A binder for the excisionase family DNA-binding protein of Halalkalibacter oceani faces a surface of mixed chemistry. Its helices and loops set aliphatic and aromatic side chains among amides and charges, so an antibody must cover the greasy parts without stranding polar groups away from water or a hydrogen-bond partner.

The target sequence is: MYVTVAELAEYLELPEAYLQQQIQLGHIKAFHDGKQQLINRDQFMWHKEQLDVKRKQLAAEMEEPLPEDWDAKDED

The starting antibody Fv is: VH: QVQLVQSGAEVKKPGSSVKVSCKASGYSFEYRVINWVRQAPGQGLEWIGQIDLYIDDINYNAKFQGRVTITVDKSTTTAYMELSSLRSEDTAVYFCAGSQVPTGGIGMHYWGQGTTVTVSS VL: DIQMTQSPSSLSASVGDRVTITCKASQDISDYLAWYQQKPGKAPKFLIYYADNLAWGVPDRFSGSGSGTDFTLTISSLQPEDFATYFCQQARSNPFTFGQGTKLEIK

In silico complex, binder last:
Amino acid sequence: MYVTVAELAEYLELPEAYLQQQIQLGHIKAFHDGKQQLINRDQFMWHKEQLDVKRKQLAAEMEEPLPEDWDAKDED
Amino acid sequence: QVQLVQSGAEVKKPGSSVKVSCKASGYSFEYRVINWVRQAPGQGLEWIGQIDLYIDDINYNAKFQGRVTITVDKSTTTAYMELSSLRSEDTAVYFCAGSQVPTGGIGMHYWGQGTTVTVSS
Amino acid sequence: DIQMTQSPSSLSASVGDRVTITCKASQDISDYLAWYQQKPGKAPKFLIYYADNLAWGVPDRFSGSGSGTDFTLTISSLQPEDFATYFCQQARSNPFTFGQGTKLEIK
């Protein structure tokens, strides 16, 4: 799935400026479709999995109610 | 530009401990994953463990569990690896190696120069 | 632990040759594979991540391929500076194991 840098930043919970720097350094592969820069989001599944595990751990430790759509959307 | 600079060579006796430092330079230290890897003379690479500074998580290779401690001092951007109960087979070059989120633990982008630890009676 | 087995353990080749090094994982690691180059007395140098992505500044004569359990590093036209030992490494699960290495000697 290809996304913009802004969409990737929201998905990974990382600053857009940081992701732009990683693209400029060649740590993240991006391509340009003639309109905008696009990134294949699927290459970051490991980070997303680790982030979701940590969010679930922290929610359980704080005894906070889990978000209503936690299991359905897998969002932060 | 990211650089990792390690502490100098050490000669240790069996049963003692060694603490190797790894000072990171550059920006975005809070998005780093710092790995520790060793290489015995004439042998391949062995992963010891890592600290992920973004999710605040430490992982060890079970082979070293109970003998290794990875710590970080964020004010000096320095990671440490301490290996205790040293044996002659712990003689190796010890590397710190960094990656950045979101690439996670895949690919160690920057390597320190290595620290030679010699364990001899 | 996931075992990483490289083939060959060593090889000799001439400048200009196409060289292929393989890496096999003992279980599925998807594309969570990196390649490194190491010269004697030096730290490893990062070459490839996610099986087929070239690291910054790596010459395009290097390429990687594969997914699952079978992976390949290719040097399309061998140069004198490519004399080194090459390691693969999986990052799918702890411990993040390395292959035993492939020593490339230039004739």

All structures and binding outcomes here are computational estimates, and none has been measured. Numbering is sequential along each chain, with binder residues marked VH or VL. Each round alters the incumbent, the best design so far, beginning with an Fv that the calculation cannot place reliably on the target.

Round 1. What do VH Gln100Glu, Gly104Ser and Ile106Phe do together in CDR-H3?

Result: They are predicted to strengthen binding, and all three enter the incumbent. A defined complex emerges in which VH Glu100 hydrogen-bonds to target Gln22 and VH Phe106 rests against target Trp46, while VH Ser104 finds no lasting partner. A carboxylate suits an amide donor and a phenyl ring suits an indole, but no single substitution can take the credit.

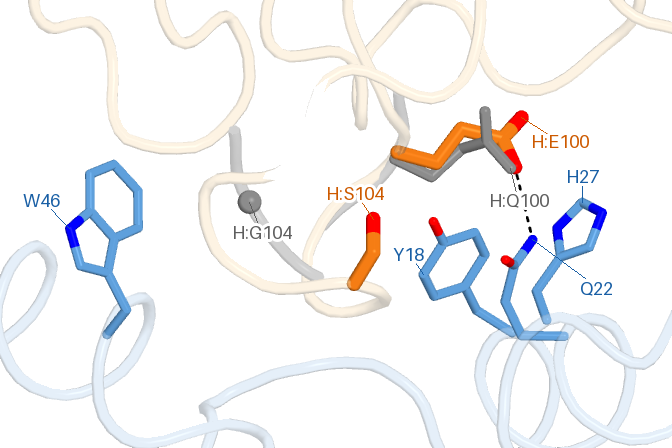
VH Gln100Glu and Gly104Ser are shown with old side chains in gray, new ones in orange, and target Tyr18, Gln22, His27 and Trp46 in blue. These views use one predicted model apiece and draw its polar contacts as dashes; the discussion ignores those that don't recur across predictions.

Round 2. How does VH Tyr31Ser fare in CDR-H1?

Result: Predicted affinity falls sharply. The tyrosine lies against target Leu14, Pro15 and Tyr18, whereas the serine variant has no reliable placement. Serine is probably too small and polar to cover this nonpolar patch.

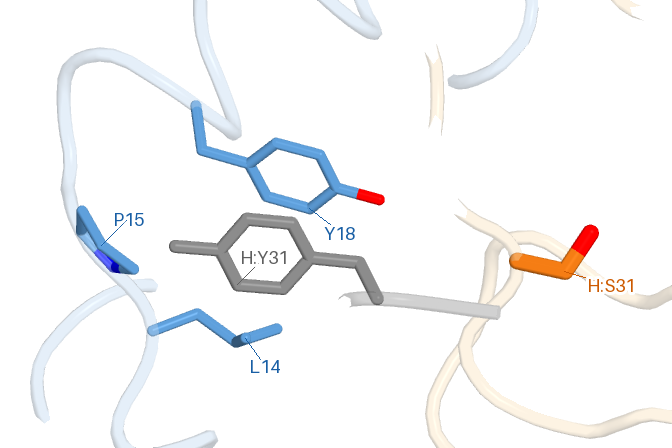
VH Tyr31Ser is overlaid on the earlier pose beside target Leu14, Pro15 and Tyr18.

Round 3. What follows from VL Tyr49Phe in the framework?

Result: The design ranks far worse. The tyrosine only grazes target Gln43, yet removing its hydroxyl leaves the binding mode uncertain. So faint a contact does not explain so large a loss.

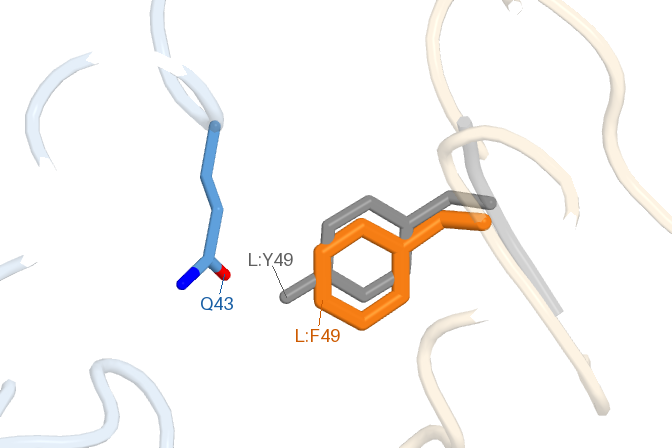
VL Tyr49Phe is overlaid on the earlier pose near target Gln43.

Round 4. What happens with VH Asp56Tyr and Asp57Tyr in CDR-H2, plus VH Phe106Ile in CDR-H3?

Result: The calculation strongly disfavors the set. In the incumbent, VH Asp56 makes a backbone hydrogen bond to target Lys54, VH Asp57 brushes that lysine, and VH Phe106 meets target Trp46. The variant yields no dependable complex. Losing negative charge near a lysine or losing the ring contact could each matter.

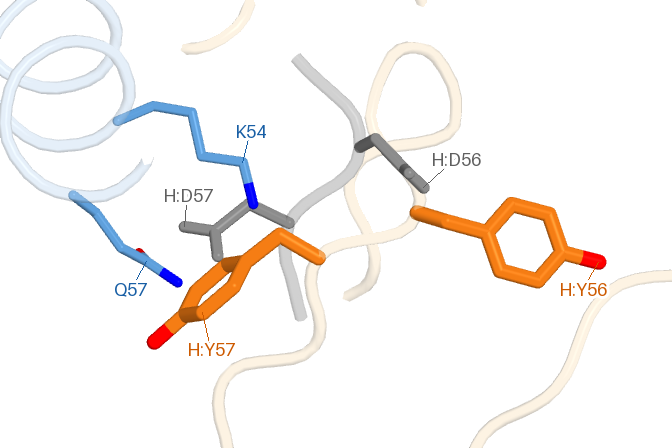
VH Asp56Tyr and Asp57Tyr are overlaid on the earlier pose with target Lys54 and Gln57.

Round 5. Where does VH Ser28Arg, in CDR-H1, rank?

Result: It ranks worse than the incumbent. Serine lightly touches target Tyr18 and Gln21, and with arginine the Fv's position becomes doubtful. A long cation may fit poorly at this edge, though the contacts establish no cause.

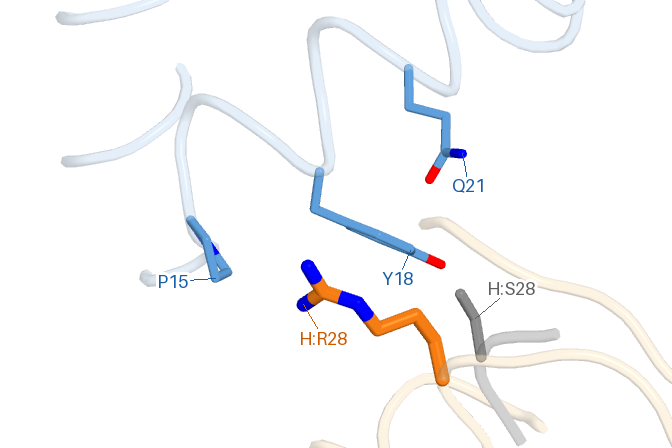
VH Ser28Arg appears with target Pro15, Tyr18 and Gln21.

Round 6. What is the effect of VH Tyr110Lys in CDR-H3?

Result: It is predicted to weaken binding greatly. The tyrosine scarcely reaches target His27, and the lysine variant cannot be placed with confidence. That marginal contact does not account for the drop; the ring may instead help support its own loop.

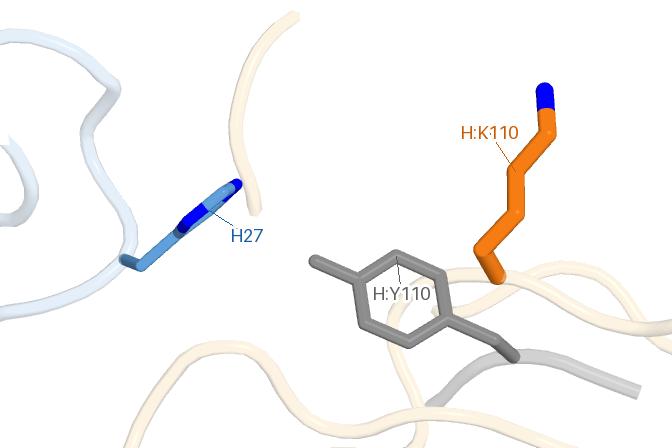
VH Tyr110Lys is drawn beside target His27.

Round 7. How does the calculation treat VL Tyr50Trp in CDR-L2?

Result: It is heavily disfavored. Tyrosine presses against target Gln43 and Trp46 and hydrogen-bonds to the backbone of both, while tryptophan gives no settled arrangement. The indole is larger and lacks the hydroxyl, so it probably cannot reproduce that fit.

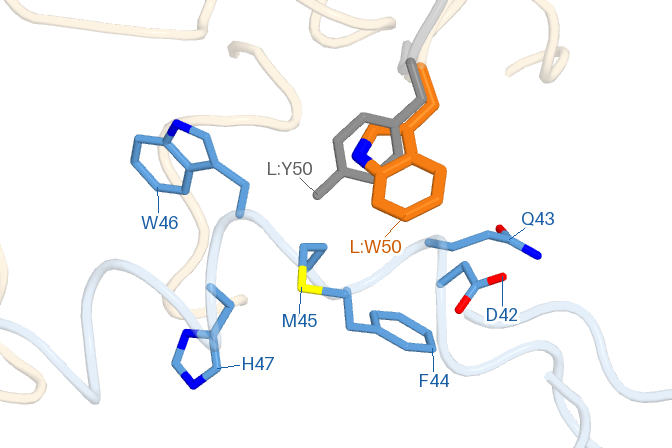
VL Tyr50Trp is overlaid on the earlier pose along target Asp42 through His47.

Round 8. What comes of combining VH Val101Asn and Phe106Trp in CDR-H3 with VL Trp56Thr in CDR-L2?

Result: Predicted affinity falls steeply. VH Val101 nestles against target Leu14 and His47, with its backbone hydrogen-bonded to target Tyr18. VH Phe106 contacts target Trp46, and VL Trp56 covers target Gly26. No trustworthy complex remains after the substitutions. A polar amide beside leucine is a plausible liability, but either change in bulk could also be responsible.

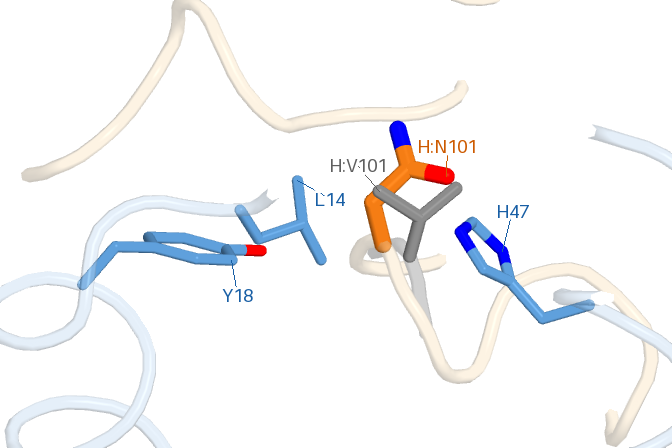
VH Val101Asn is shown among target Leu14, Tyr18 and His47.

Round 9. What does VL Tyr32Ser do in CDR-L1?

Result: It is predicted to weaken binding. Tyrosine lies against target Trp46 and Glu49 and hydrogen-bonds to the latter, whereas serine, apparently too short, keeps no steady contact. Elsewhere, VH Tyr110 gains a hydrogen bond to target His27, but VL Tyr50 loses its bond to the target Gln43 backbone. Packing of VH Ile55 against target Lys54 and of VH Thr103 against target Ile28 also disappears.

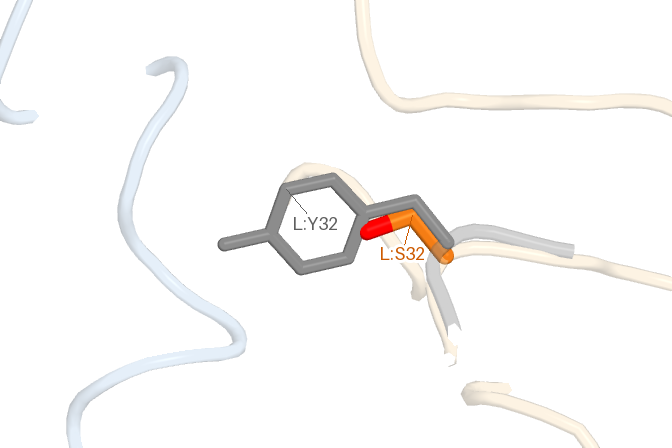
VL Tyr32Ser is shown with the old binder laid onto the new pose and no target residue close enough to draw.

Round 10. How does VL Tyr50Phe, in CDR-L2, compare with the incumbent?

Result: It ranks far worse. Phenylalanine keeps the ring, but its side chain cannot hydrogen-bond to the backbone of target Gln43 or Trp46, and the placement becomes unreliable. Together with the tryptophan variant, this suggests that the hydroxyl matters and an aromatic ring alone is insufficient.

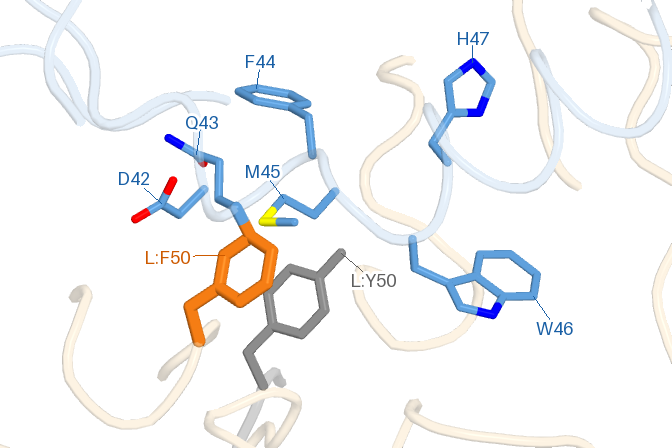
VL Tyr50Phe appears alongside target Asp42 through His47.

Round 11. What is the joint effect of VH Tyr31Leu in CDR-H1, VH Tyr54Gly in CDR-H2 and framework VL Tyr49Ala?

Result: The calculation disfavors the combination. It removes the VH Tyr31 ring from target Leu14, Pro15 and Tyr18, and the faint touch of VL Tyr49 from target Gln43. Also gone is VH Tyr54, which leans on target Leu14 and hydrogen-bonds to the target Glu13 backbone. No clear binding mode survives, plausibly through lost packing, though the blame cannot be apportioned.

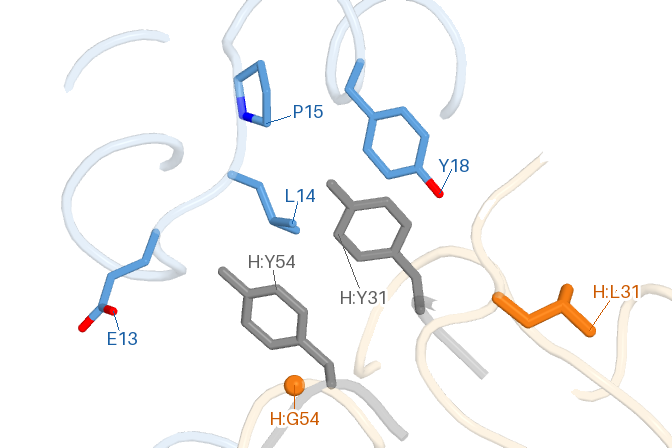
VH Tyr54Gly and Tyr31Leu are drawn with target Glu13, Leu14, Pro15 and Tyr18.

Round 12. What follows from VH Asp52Asn in CDR-H2?

Result: Predicted affinity rises, and this design replaces the incumbent from round 1. Neither side chain steadily contacts the target, and VH Thr103 loses its packing against target Ile28, so the contacts do not explain the gain. Removing a charge might lower the cost of shedding water near the interface.

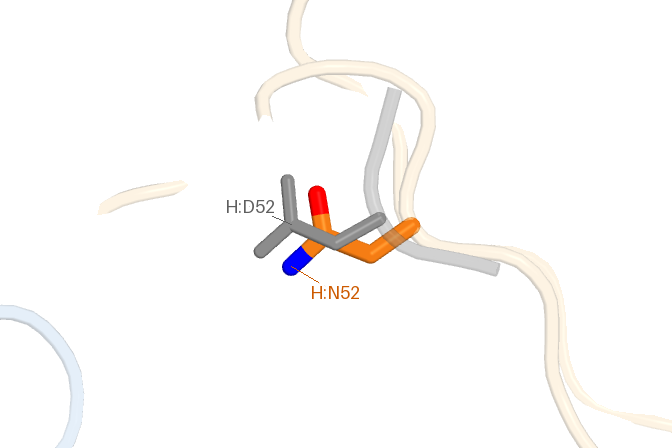
VH Asp52Asn is shown with no target residue near enough to draw.

Round 13. How does VH Glu100Pro fare in CDR-H3?

Result: It is predicted to weaken binding severely. In the current incumbent, the glutamate hydrogen-bonds to target Gln22 and His27; with proline, the complex is ill defined. Proline's side chain cannot make those bonds, and its restricted backbone may also distort the loop.

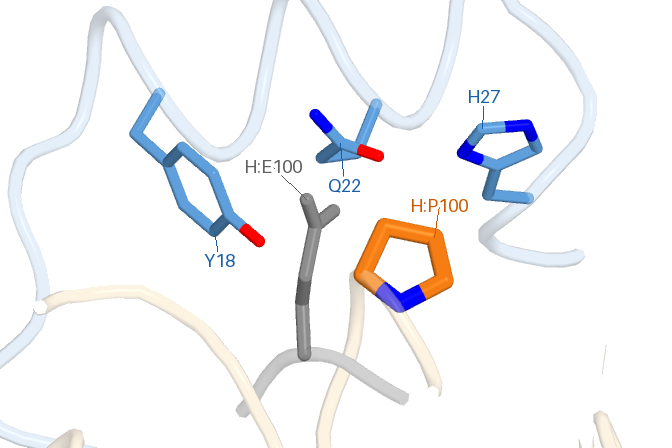
VH Glu100Pro appears with target Tyr18, Gln22 and His27.

Round 14. Where does VL Arg92Tyr, in CDR-L3, rank?

Result: It ranks about level with the incumbent and is not kept. Both side chains merely skim target Trp46, which may be why trading a charge for a ring matters little in this design.

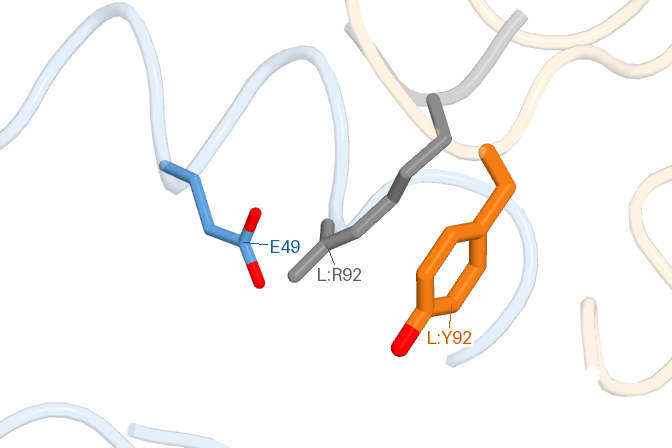
VL Arg92Tyr is drawn near target Glu49.

Round 15. What happens with VH Arg32Ser in CDR-H1?

Result: Predicted affinity is essentially unchanged, and the incumbent stays. Neither residue has a stable target partner. Elsewhere, VH Phe106 shifts from target Gln43 and Phe44, where it sits in this incumbent, to target Trp46. VL Tyr32 gains packing with target Trp46 and a hydrogen bond to target Glu49, while VL Asn53 loses its bond to target Gln43. These exchanges may roughly cancel.

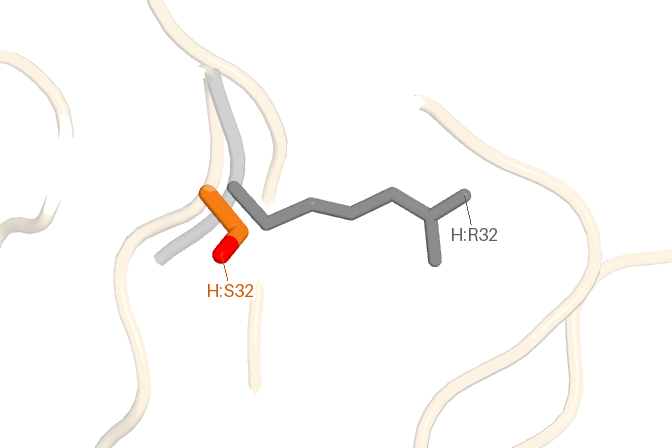
VH Arg32Ser is shown with no target residue within drawing range.

Round 16. What do framework VL Tyr49Glu and the CDR-L2 substitutions VL Asn53Tyr and Leu54Asp do together?

Result: The design ranks worse. VL position 49 loses its slight contact with target Lys29 and Gln43. VL Tyr53 packs against both, replacing asparagine's hydrogen bond to target Gln43, and the backbone bond from VL position 54 to target Lys29 fades to a touch. VH contacts also rearrange, with some new packing but no bond from VH Glu100 to target His27. The added packing seemingly fails to repay the lost hydrogen bonds.

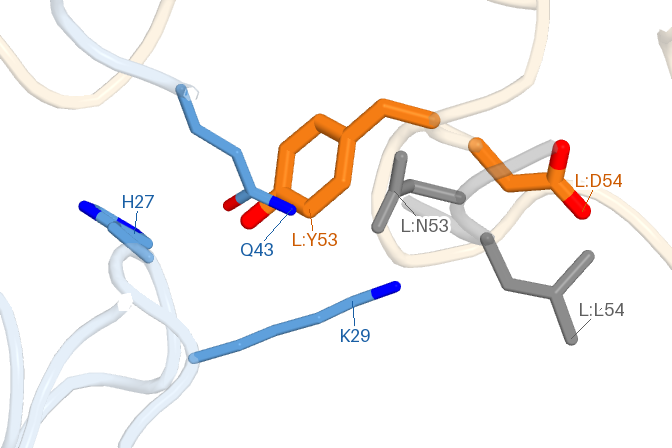
VL Asn53Tyr and Leu54Asp appear with target His27, Lys29 and Gln43.

Round 17. How does the calculation treat VH Pro102Val in CDR-H3?

Result: It is strongly favored and becomes the incumbent. Both residues sit against target Leu14, Leu19, Ile28 and Phe44, but valine exchanges target Leu12 and His47 for Tyr18 and Gln22. Elsewhere, VH Gln50 gains packing and a hydrogen bond with target Trp46, and VH Asn59 bonds to target Gln50. The losses include VH Tyr31 with target Leu14, VH Tyr54 with target His47, and the bond from VH Glu100 to target His27. A branched nonpolar side chain on a freer backbone probably suits this hydrophobic cluster and lets the wider interface resettle.

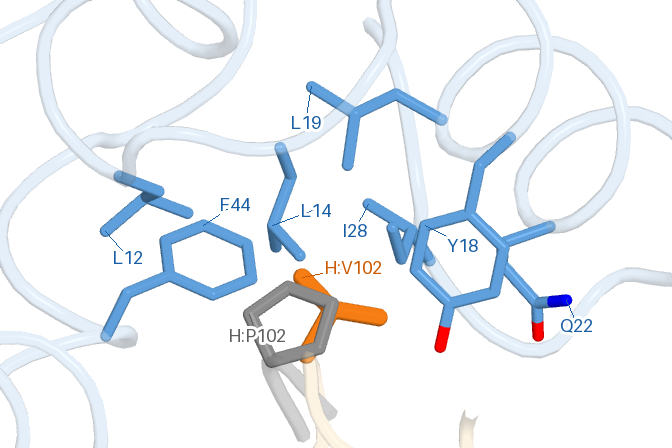
VH Pro102Val is shown among target Leu12, Leu14, Tyr18, Leu19, Gln22, Ile28 and Phe44.

Round 18. What is the effect of VH Ser104Thr in CDR-H3?

Result: Predicted affinity falls, so serine stays. Serine only brushes target Trp46 and His47, while threonine packs against that tryptophan. However, VH Gln50 loses its packing and hydrogen bond with target Trp46, and VH Asn59 loses its bond to target Gln50. The extra methyl group appears to buy a local contact at the expense of more useful ones.

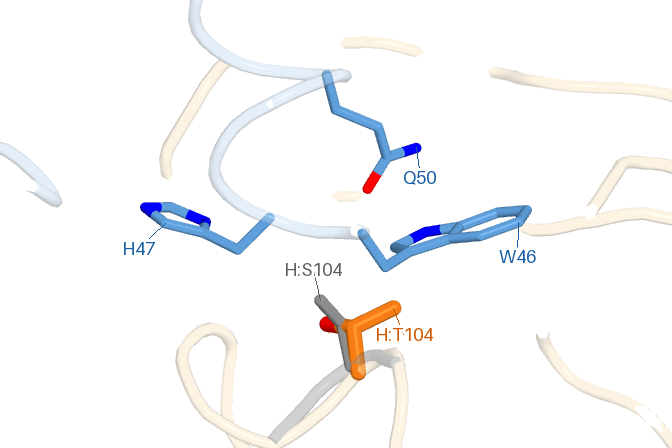
VH Ser104Thr is drawn with target Trp46, His47 and Gln50.

The best design overall comes from round 17 and carries VH Asp52Asn, Gln100Glu, Pro102Val, Gly104Ser and Ile106Phe. It ranks far better than the start and has a confidently predicted interface.

Its sequence is: VH: QVQLVQSGAEVKKPGSSVKVSCKASGYSFEYRVINWVRQAPGQGLEWIGQINLYIDDINYNAKFQGRVTITVDKSTTTAYMELSSLRSEDTAVYFCAGSEVVTSGFGMHYWGQGTTVTVSS VL: DIQMTQSPSSLSASVGDRVTITCKASQDISDYLAWYQQKPGKAPKFLIYYADNLAWGVPDRFSGSGSGTDFTLTISSLQPEDFATYFCQQARSNPFTFGQGTKLEIK

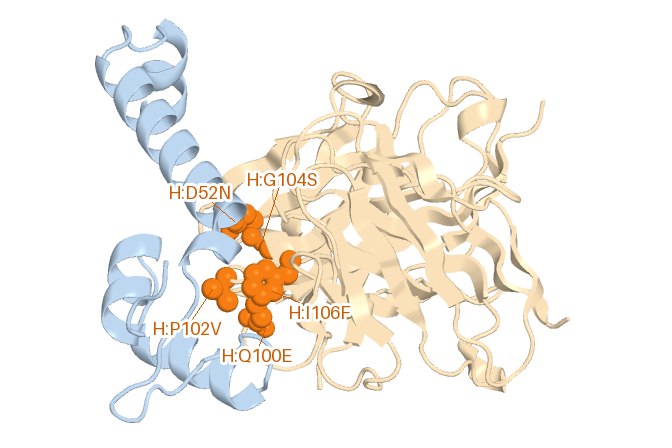
The whole final complex shows the target in pale blue, the binder in pale orange, and side chains that differ from the start as orange spheres.

Against this target, the predictions favor compact nonpolar side chains in the middle of CDR-H3. VH Val102 occupies the cluster around target Leu14, Tyr18, Leu19, Ile28 and Phe44, with VH Val101 alongside and VH Tyr31 and Tyr54 covering the adjoining target loop. VH Glu100 supplies a hydrogen-bond acceptor, paired in the final model with target Tyr18.

Along the target helix bearing Trp46, they favor rings mixed with polar groups. VH Phe106 and VL Tyr32 and Tyr50 gather around target Gln43, while VH Gln50 and VL Phe96 meet target Trp46. VH Ile55, Asp56 and Asn59 engage the stretch from target Gln50 to Lys54. VL Arg92 forms a salt bridge with target Glu49 in the final model, although it is replaceable in an earlier incumbent. Serine is preferred to threonine at VH 104, and asparagine to aspartate at VH 52.

The predictions argue against shrinking VH Tyr31 or VL Tyr32 to serine, placing proline at VH 100 or 102, and swapping VL Tyr50 for phenylalanine or tryptophan, even though its hydrogen bonds are absent from the final model. They also caution against assuming that a lightly contacting position is free to change, since VH Ser28Arg, VH Tyr110Lys and VL Tyr49Phe are each predicted to weaken binding.